The binder covers a patch of a chalcone isomerase family protein from an unclassified Thiomonas, where strands rich in arginine and acidic residues meet a short loop and a partly hydrophobic helix face. The structures and binding effects described here all come from computation rather than measurement.

The target sequence, possibly one domain of the protein, is: MAASTSSSSPCVGRAERQARRGALLDGLACMVWPAFVPRARASVEAGHGAPACVARALPGARLSGSAELRWWGLDIYRAWLWVGPHGLDTSRLGAQAFALELRYARSLRGRDIADKSAELIARLGLGSPAQRRAWHASMRAMFPDVHAGDTLVGLYRPQPQGGGRSRFVFDGRVVGDIEGQDFAQAFFSIWLSPRTSEPALRQALLAGVEQAR

The starting design is an antibody Fv: VH: DVQLQESGPSLVKPSQTLSLTCSVTGDSVALNTWSWIRKFPGNRLEYMGYVYFSGSIYYNPSLKSRISITRDTSKNQYYLDLNSVTTEDTATYYCANGDGVYWGQGTLVTVSA VL: DIVLTQSPATLSVTPGNSVSLSCRASQSIDVDLHWYQQKSHESPRLLIKYVDQLVSGIPSRFRGRGRGTRFRLSINSVETEDFGMYFCQQSFNYPYTFGGGTKLEIK

Co-folded model of the target and the binder:
Amino acid sequence: MAASTSSSSPCVGRAERQARRGALLDGLACMVWPAFVPRARASVEAGHGAPACVARALPGARLSGSAELRWWGLDIYRAWLWVGPHGLDTSRLGAQAFALELRYARSLRGRDIADKSAELIARLGLGSPAQRRAWHASMRAMFPDVHAGDTLVGLYRPQPQGGGRSRFVFDGRVVGDIEGQDFAQAFFSIWLSPRTSEPALRQALLAGVEQAR
Amino acid sequence: DVQLQESGPSLVKPSQTLSLTCSVTGDSVALNTWSWIRKFPGNRLEYMGYVYFSGSIYYNPSLKSRISITRDTSKNQYYLDLNSVTTEDTATYYCANGDGVYWGQGTLVTVSA
Amino acid sequence: DIVLTQSPATLSVTPGNSVSLSCRASQSIDVDLHWYQQKSHESPRLLIKYVDQLVSGIPSRFRGRGRGTRFRLSINSVETEDFGMYFCQQSFNYPYTFGGGTKLEIK
């Protein structure tokens, strides 16, 4: 899910840089060459409902928030966080069902998405080295190549006996599952940890969770 | 290119422990999920348990007091121990990868006095 | 445990005709339903994953459909190599479970 600026296609996609900065700018800055686009609070597209896979897996699913990720001025994807009626505690992501829906604004190779995801998990210090290698191999095997407009959903569901499963759904088709609460904590922390590299994105995604509490 | 092969005894006496080995080539036991499945006379299939790349193990509750699944990543093998067997444990035992694409050939184990 | 009930138990068919096999789950399993074929003296062979996703190398005469609690496997124009046992399997909750099977035999 992490962004990649790979240019493997000769027709480099025109990222949807027109995702406007929200009018609700919070300051950012850092001094980064447009690596950060400030996002206001959660934004909701009119009429955007939960994907069917989310609605079936999370009874009572509701939108917590949405935001766009831009990198080096390029639109990478728009994200929506869906939570269940019991809310979401980001320090214990493996304890509740939730879903992260990404709609990509440009073409990316699945292996580059997997490689970036593994890099970000490692930067968060999550998982043992053996776990990270196994997770990386699994993500490389299952993550699809994406094009502009394609949707990838990461859906987590706890198991009744303990444990749980992270499911990846590409344009409505299941492309794979990764078992374990440790993976769910590691992978979804890319967006939802206080230590995320994208704190404005995190804030926007979690806005509905904070308001509901 | 991924191959799994079961090995172990074909005959076990009641009350003893059934012990099987799955040898894996073309993939790493440490990096994937692996399972034991058995097929009874009469064509009933049963998942017995799973070992995940994290080392976590899940057992079928119907077997949890009798079953042990372990692995040796240095030998690229994983194992099944089923304690206190009865004639009702007579079955063909398979090892398989977690997504069910690669299976061993199966080994018939008969539990008989 | 989630129970999968397959019907019929035995299905006799003349090669060239089409058949449909049923699998019913005791609770919703959404799309977590897979189909295996097992011929005599062979290991199970995965045909279809997630209801309708044909596994590479499996002939297109095999098709699946369903969602929730009711699923079907269709075989258009059965060939002599298709005779054997067919099992559905769920991966929604642990333990994963199989149906009791449908035997496809020559009429």
């Amino acid at each position: 899910m992490a962004a990649s600026t790979s240019s493997s296609s000769p027709c480099v996609g025109r990222a949807e840089r027109q995702a406007r900065r929200g009018a609700l700018l919070d300051g950012l800055a850092c001094m980064v060459w447009p690596a950060f686009v400030p996002r206001a609070r959660a934004s909701v597209e009119a009429g955007h409902g939960a994907p069917a896979c989310v609605a079936r897996a999370l009874p009572g699913a509701r939108l917590s928030g949405s935001a766009e990720l831009r990198w080096w001025g390029l639109d990478i994807y728009r994200a929506w966080l869906w939570v269940g009626p019991h809310g979401l505690d980001t320090s214990r992501l493996g304890a509740q069902a939730f879903a992260l829906e990404l709609r990509y604004a440009r073409s990316l190779r699945g292996r580059d998405i997997a490689d970036k995801s593994a890099e970000l998990i490692a930067r968060l210090g999550l998982g043992s080295p053996a776990q990270r290698r196994a997770w990386h191999a699994s993500m490389r095997a299952m993550f699809p190549d994406v094009h502009a407009g394609d949707t990838l959903v990461g859906l987590y569901r706890p198991q009744p006996q303990g444990g749980g499963r992270s499911r990846f759904v590409f344009d409505g088709r299941v492309v794979g599952d990764i078992e374990g609460q440790d993976f769910a904590q590691a992978f979804f922390s890319i967006w939802l940890s206080p230590r995320t590299s994208e704190p404005a994105l995190r804030q926007a995604l979690l806005a509905g969770v904070e308001q509901a509490r | 290119d991924v191959q799994l092969q079961e090995s172990g005894p074909s005959l076990v006496k009641p009350s003893q422990t059934l012990s099987l080995t799955c040898s894996v080539t073309g993939d790493s036991v440490a990096l994937n999920t692996w399972s034991w499945i058995r097929k009874f006379p009469g064509n009933r299939l049963e998942y017995m348990g799973y070992v995940y790349f994290s080392g976590s193990i899940y057992y079928n509750p119907s077997l949890k007091s009798r079953i042990s699944i372990t692995r040796d990543t240095s030998k690229n093998q994983y194992y099944l121990d089923l304690n206190s067997v009865t004639t009702e444990d007579t079955a063909t035992y398979y090892c398989a990868n977690g997504d069910g694409v690669y299976w061993g050939q199966g080994t018939l184990v008969t539990v008989s006095a | 445990d989630i129970v999968l009930t397959q019907s019929p138990a035995t299905l006799s068919v003349t090669p060239g005709n089409s058949v449909s096999l049923s699998c019913r789950a005791s609770q919703s399993i959404d799309v977590d339903l897979h189909w295996y074929q097992q011929k005599s003296h062979e290991s199970p062979r995965l045909l279809i994953k997630y209801v309708d996703q044909l596994v590479s190398g499996i002939p297109s005469r095999f098709r699946g459909r369903g969602r929730g609690t009711r699923f079907r496997l269709s075989i258009n124009s059965v060939e002599t190599e298709d005779f054997g046992m067919y099992f559905c399997q769920q991966s929604f909750n642990y333990p994963y479970t199989f149906g009791g099977g449908t035997k496809l035999e020559i009429k």

Numbering is sequential along each chain. Binder residues are marked VH or VL, and unmarked residues belong to the target.

The first variant pairs VL V31I with VL F92W. VL Val31 grazes Arg167 and Val174, while VL Phe92 rests on Arg157 and hydrogen-bonds to it through the backbone. The pair ranks better and becomes the working design. VL Trp92 keeps those contacts and adds a backbone hydrogen bond to Gln159, VL Ile31 stays peripheral, and VL Asp30 now packs against Arg56. A broad indole may suit the flat face of an arginine, but either substitution could be responsible.

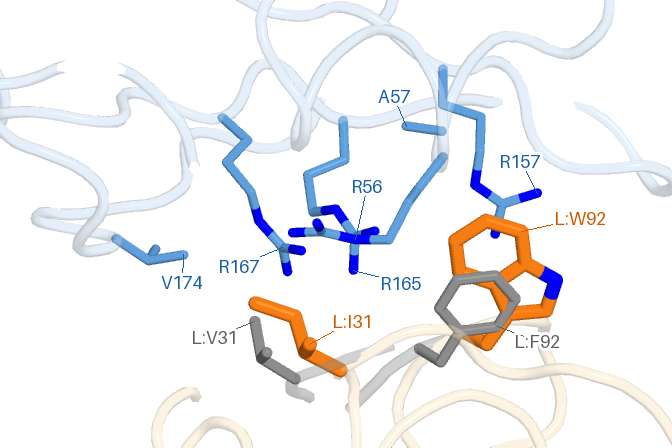
VL V31I and F92W near Arg157, Arg167 and Val174, with old side chains in gray, new ones in orange and target residues in blue. These views use one predicted model apiece and draw its polar contacts as dashes; the text counts only contacts that most of the models share.

VH F53Y adds a hydroxyl to a ring lying against Ala134 and Trp135. It ranks better and is kept. The tyrosine retains that packing, reaches Ile178, and hydrogen-bonds to Trp135 and the backbone of Glu179. Tying helix to strand in this way probably outweighs the loss of a hydrogen bond from VL Tyr96 to Glu179.

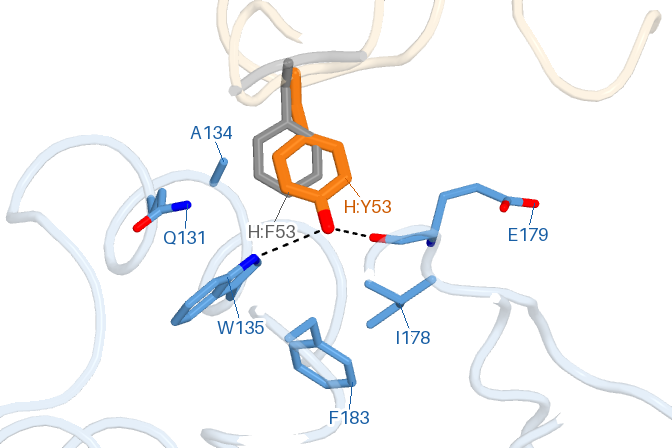
VH F53Y beside Ala134, Trp135, Ile178 and Glu179.

Next door, VH S54D replaces a serine that only brushes Gln131. This variant ranks better and is carried forward. The pose shifts, yet the aspartate touches Gln131 just as lightly, so the contacts leave the gain unexplained.

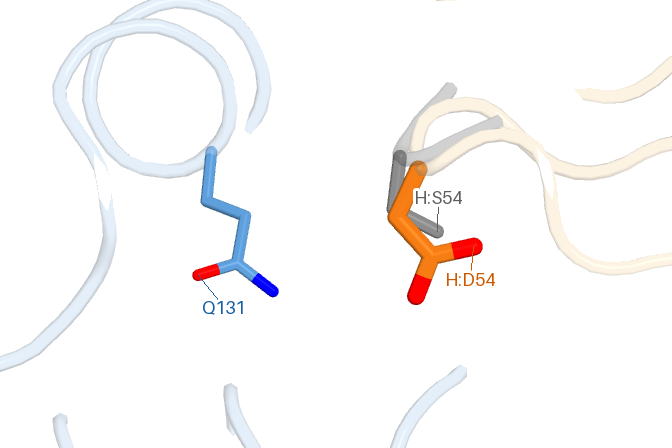
VH S54D next to Gln131.

VL Y50K exchanges a tyrosine that packs against Arg167 and Val174 and hydrogen-bonds to Asp177. The result ranks far worse, and the tyrosine stays. No reliable binding arrangement emerges. Lysine could in principle pair with Asp177, but it likely sacrifices the ring's packing while bringing positive charge close to Arg167.

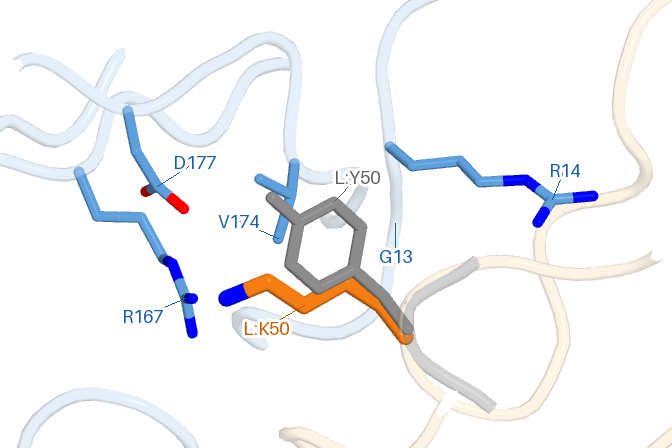
VL Y50K, laid onto the earlier pose, with Arg167, Val174 and Asp177.

VH Y53L, VL D32E and VL W92Y are tried together. VH Tyr53 links Ala134, Trp135 and Glu179, VL Asp32 forms salt bridges with Arg165 and Arg167, and VL Trp92 engages Arg157 and Gln159. Ranking far worse, the combination is dropped. The model cannot place it with confidence. Leucine lacks the tyrosine's hydroxyl, glutamate lengthens the acid's reach and tyrosine offers less surface than tryptophan, and any of these might matter.

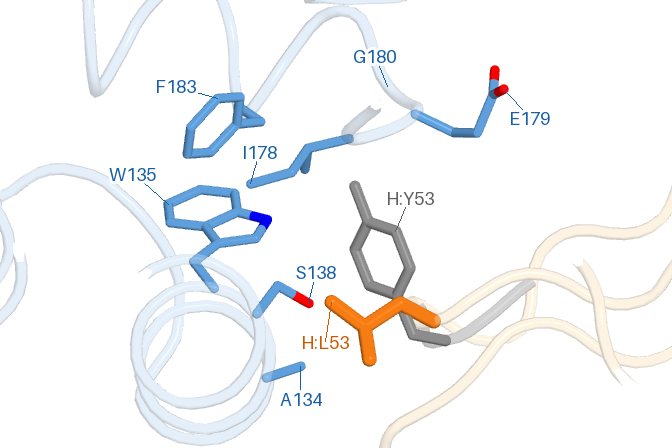
VH Y53L, laid onto the earlier pose, among Ala134, Trp135, Ile178 and Glu179.

Another variant combines VH D99T, at a position with no lasting target contact, and VL D32Q, at the acid bridging Arg165 and Arg167. It ranks far worse and is set aside. The binder adopts a different pose, in which neither new residue holds on to the target. Losing the charge that complements the arginines is a plausible cause, though the VH substitution may contribute.

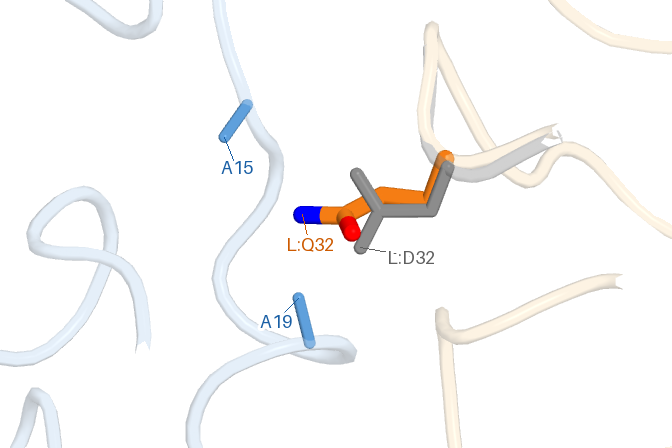
VL D32Q, with the old binder laid onto the new pose, near Ala15 and Ala19.

VH G98Y puts a large ring in place of a CDR-H3 glycine that makes no steady contact. The variant ranks about the same, so the working design is unchanged. In a shifted pose the tyrosine leans on Glu179, apparently to no net benefit.

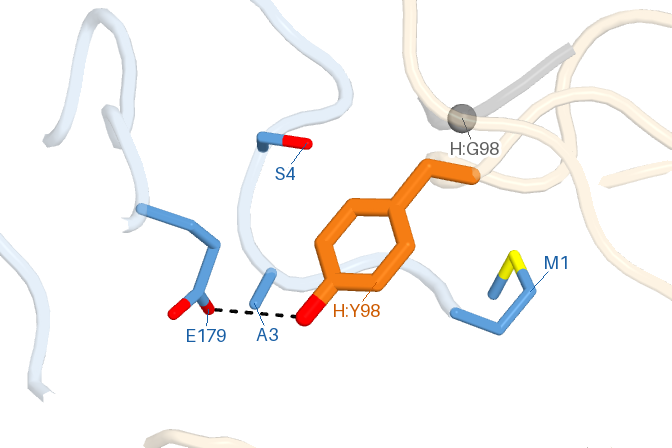
VH G98Y with Glu179 and the target's N-terminal residues.

The reversions VH D54S and VL W92F come with VL N93D. VH Asp54 skims Gln131, VL Trp92 engages Arg157 and Gln159, and VL Asn93 hydrogen-bonds to Arg157 and packs against Pro160. This set ranks far worse and is discarded. The pose moves, VH Ser54 loses touch, and VL Phe92 and VL Asp93 make only glancing contacts. VL Tyr94 also lets go of Gln159 and Glu179. The grip of CDR-L3 seems to loosen as a whole, with no single substitution clearly at fault.

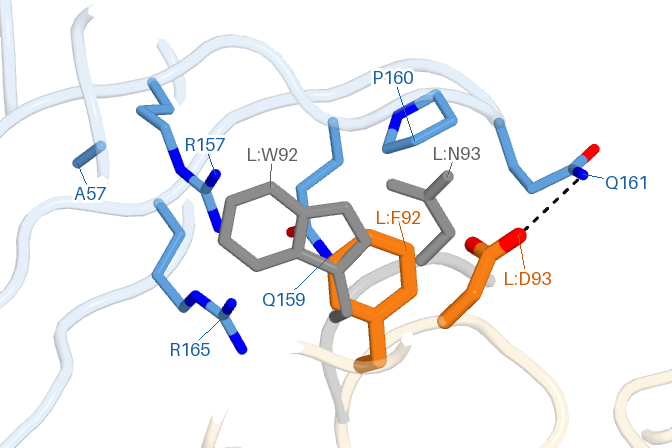
VL W92F and N93D near Arg157, Gln159 and Pro160.

VL D32E and VL S91D alter the aspartate paired with Arg165 and Arg167 and a serine whose backbone hydrogen-bonds to Arg165. Together they rank far worse, and neither is kept. There is no dependable pose. Although more acid might seem to suit these arginines, neighboring carboxylates could crowd and repel each other.

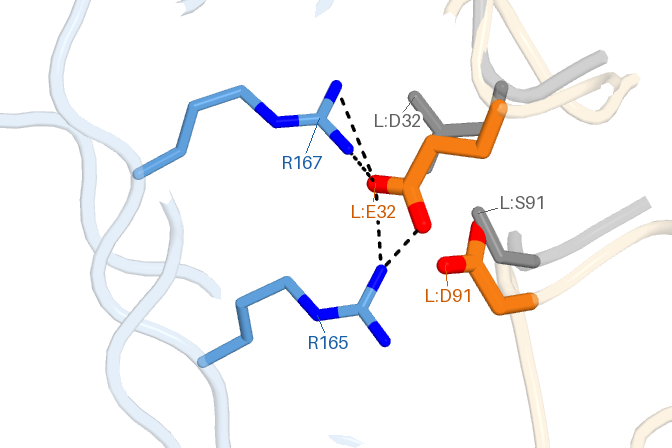
VL D32E and S91D beside Arg165 and Arg167.

VH N97W enlarges a CDR-H3 residue that has no regular partner on the target. It ranks worse and is left behind. The tryptophan finds no steady partner either, and the pose shifts, so any effect is presumably indirect.

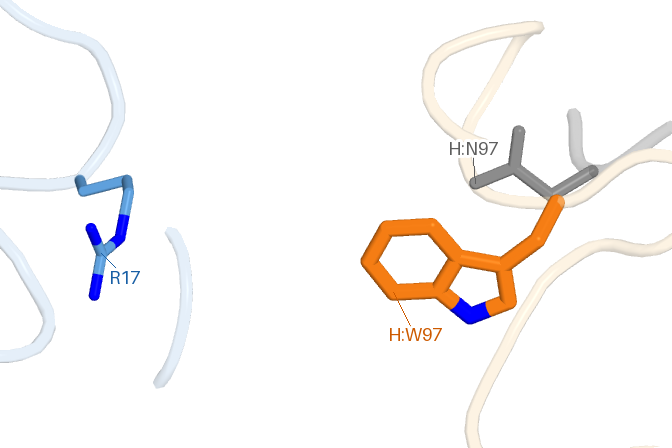
VH N97W near Arg17.

VL I31V restores the starting valine where isoleucine lightly touches Arg56, Arg167 and Val174. Alone, this reversion ranks far worse, so isoleucine remains. Valine still grazes Arg167 and Val174 in a shifted pose. Such faint contacts do not account for so large a drop, but the result suggests that VL V31I contributed to the first gain.

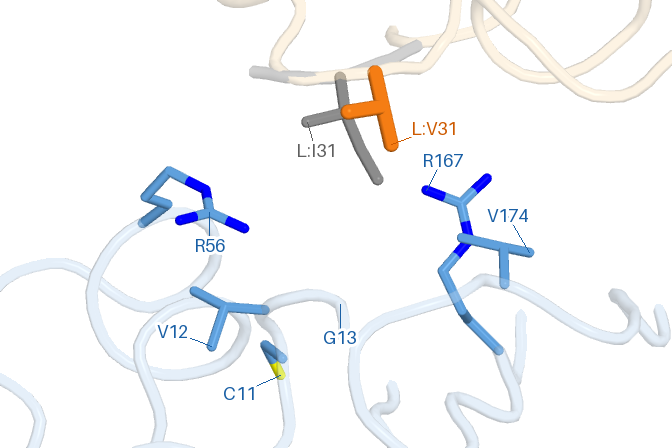
VL I31V with Arg56, Arg167 and Val174.

VH S56K, G98Y and V101D change positions that all lack steady target contacts. The trio ranks better and becomes the working design. As the pose shifts, VH Lys56 forms a salt bridge with Asp182, while VH Tyr98 and VH Asp101 make no lasting contact. The new charge pair is an appealing explanation, especially as VH G98Y alone made little difference, but the lysine is never tested by itself.

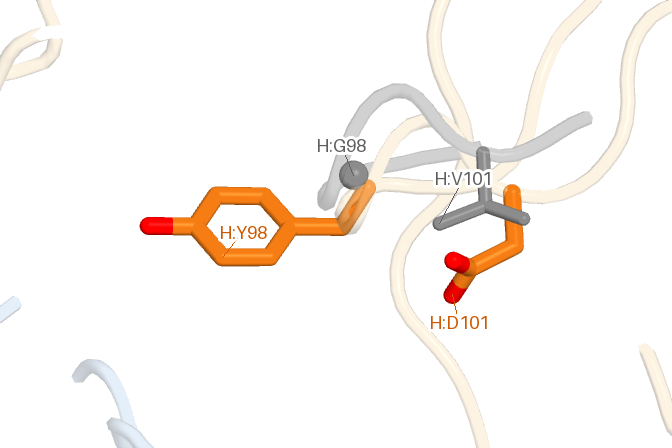
VH G98Y and V101D, with no target residue close enough to be drawn.

VL D30S removes an aspartate that forms a salt bridge with Arg56. The variant ranks about level with the working design and is not adopted. Serine only brushes Arg56, but VL Ile31 now packs against it. That may compensate, or the salt bridge may simply be worth little.

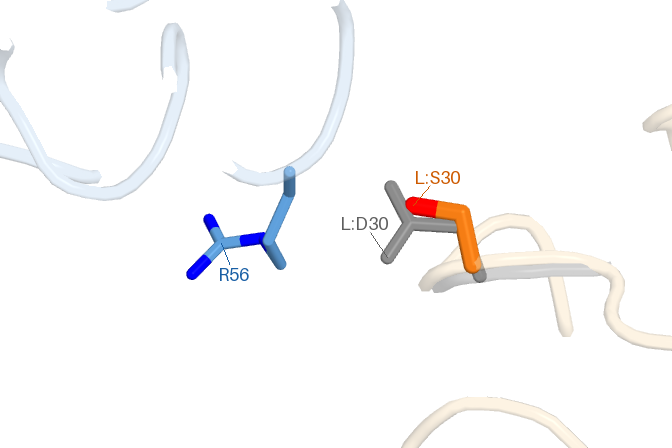
VL D30S next to Arg56.

VH D54N and K56R are combined with VL Y50G. VH Asp54 now hydrogen-bonds to Gln131 and lies near the like-charged Asp182, VH Lys56 pairs with Asp182, and VL Tyr50 contacts Arg167, Val174 and Asp177. The variant ranks far worse and goes no further. Its placement on the target is uncertain. The VH substitutions are chemically mild, so suspicion falls on the missing ring, consistent with VL Y50K, though the effects cannot be separated.

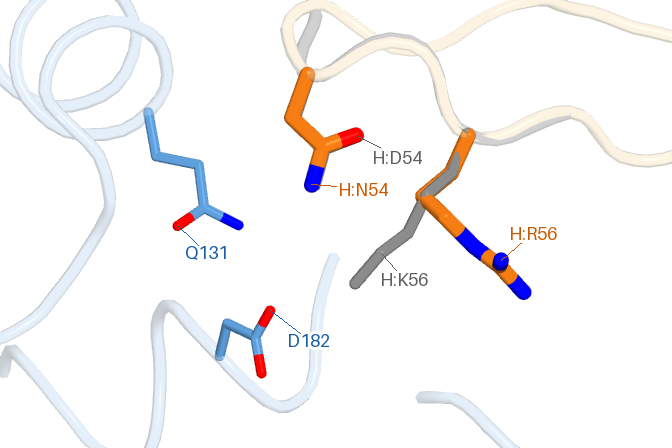
VH D54N and K56R, laid onto the earlier pose, near Gln131 and Asp182.

VL I31Q and Y94Q replace the isoleucine skimming Arg167 and Val174 and a tyrosine that packs against Gln159 and hydrogen-bonds to Glu179. This pair ranks far worse and is not retained. In the shifted pose, VL Gln31 barely reaches Arg56 and Val174, and VL Gln94 makes backbone hydrogen bonds to Gln159 and Gln161 but misses Glu179. VL Tyr50 loses its packing on Arg167, as does VL Gln53 on Val174. The new polar contacts seem a poor trade for the lost ones.

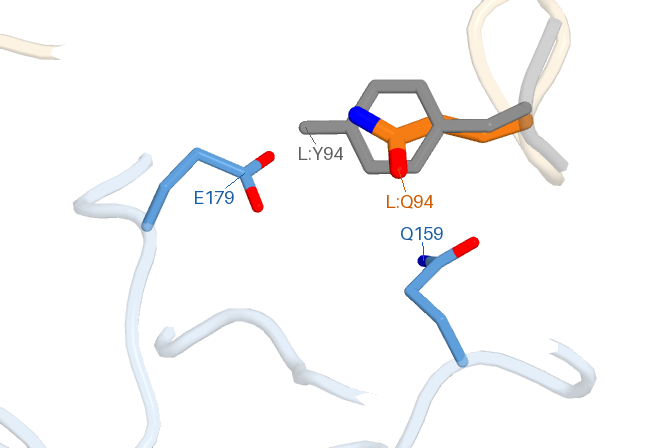
VL Y94Q with Gln159 and Glu179.

VL I31V, V55E and N93D come together. VL Ile31 grazes Arg167 and Val174, VL Val55 has no steady contact, and VL Asn93 holds Arg157 and Pro160. The combination ranks far worse, leaving the working design in place. The pose shifts, VL Val31 and VL Glu55 sit out of contact, and VL Asp93 merely brushes Gln159 and Pro160, again without pairing with Arg157. Hydrogen bonds from VH Asp54 to Gln131 and VL Trp92 to Gln159 also disappear. Since VL I31V was costly by itself, the other substitutions are hard to judge.

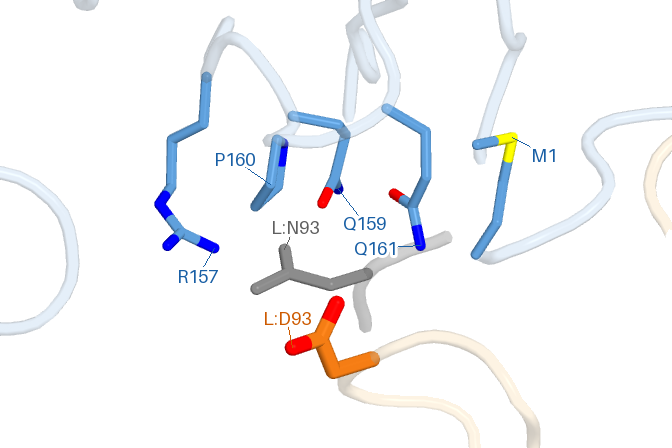
VL N93D near Arg157, Gln159 and Pro160.

VH L31N swaps a leucine packed against Arg133 and Ala134 for a polar residue of similar size. It ranks worse, and leucine is retained. The pose shifts and asparagine makes no steady contact, suggesting that this stretch of helix prefers a nonpolar partner.

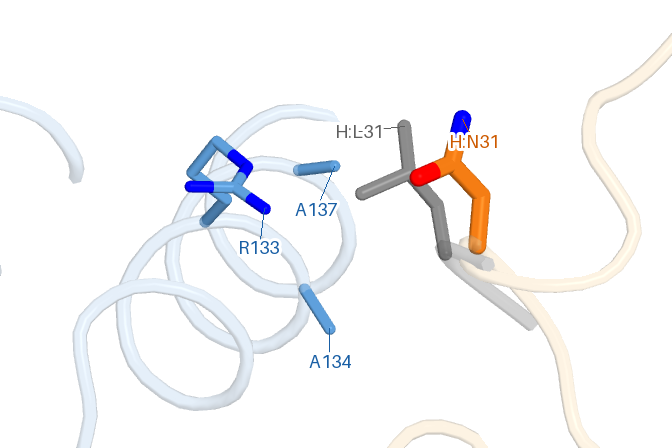
VH L31N beside Arg133, Ala134 and Ala137.

The best design overall carries VH F53Y, S54D, S56K, G98Y and V101D with VL V31I and F92W. It ranks far better than the start, and its interface is predicted with confidence.

Its sequence is: VH: DVQLQESGPSLVKPSQTLSLTCSVTGDSVALNTWSWIRKFPGNRLEYMGYVYYDGKIYYNPSLKSRISITRDTSKNQYYLDLNSVTTEDTATYYCANYDGDYWGQGTLVTVSA VL: DIVLTQSPATLSVTPGNSVSLSCRASQSIDIDLHWYQQKSHESPRLLIKYVDQLVSGIPSRFRGRGRGTRFRLSINSVETEDFGMYFCQQSWNYPYTFGGGTKLEIK

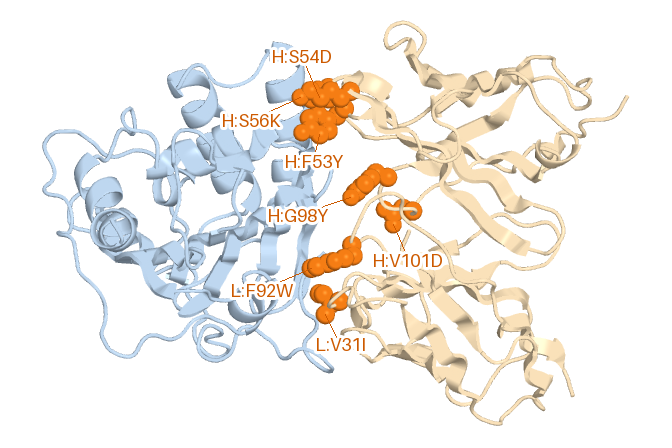
The final complex, with the target in pale blue, the binder in pale orange and side chains that differ from the start as orange spheres.

On the helix, the predictions favor nonpolar packing from VH Leu31 and a ring with a hydroxyl at VH 53 to link Trp135 with Glu179. They also favor aspartate over serine at VH 54 and, less certainly, lysine at VH 56 opposite Asp182. Across the strands, they favor VL Tyr50 over Arg167, Val174 and Asp177, and the short acid VL Asp32 against Arg165 and Arg167. VL Trp92, Asn93 and Tyr94 carry the contacts with Arg157, Gln159, Pro160 and Glu179, although the evidence for these and for VL Asp32 comes from combined substitutions. Isoleucine is preferred at VL 31 despite its light contacts, whereas the salt bridge from VL Asp30 to Arg56 appears dispensable.

The predictions argue against giving up the interface aromatics, shortening VL Ile31 or placing tryptophan at VH 97. They also give no support to adding acids in CDR-L3 simply because arginines lie nearby: every variant that does so ranks far worse.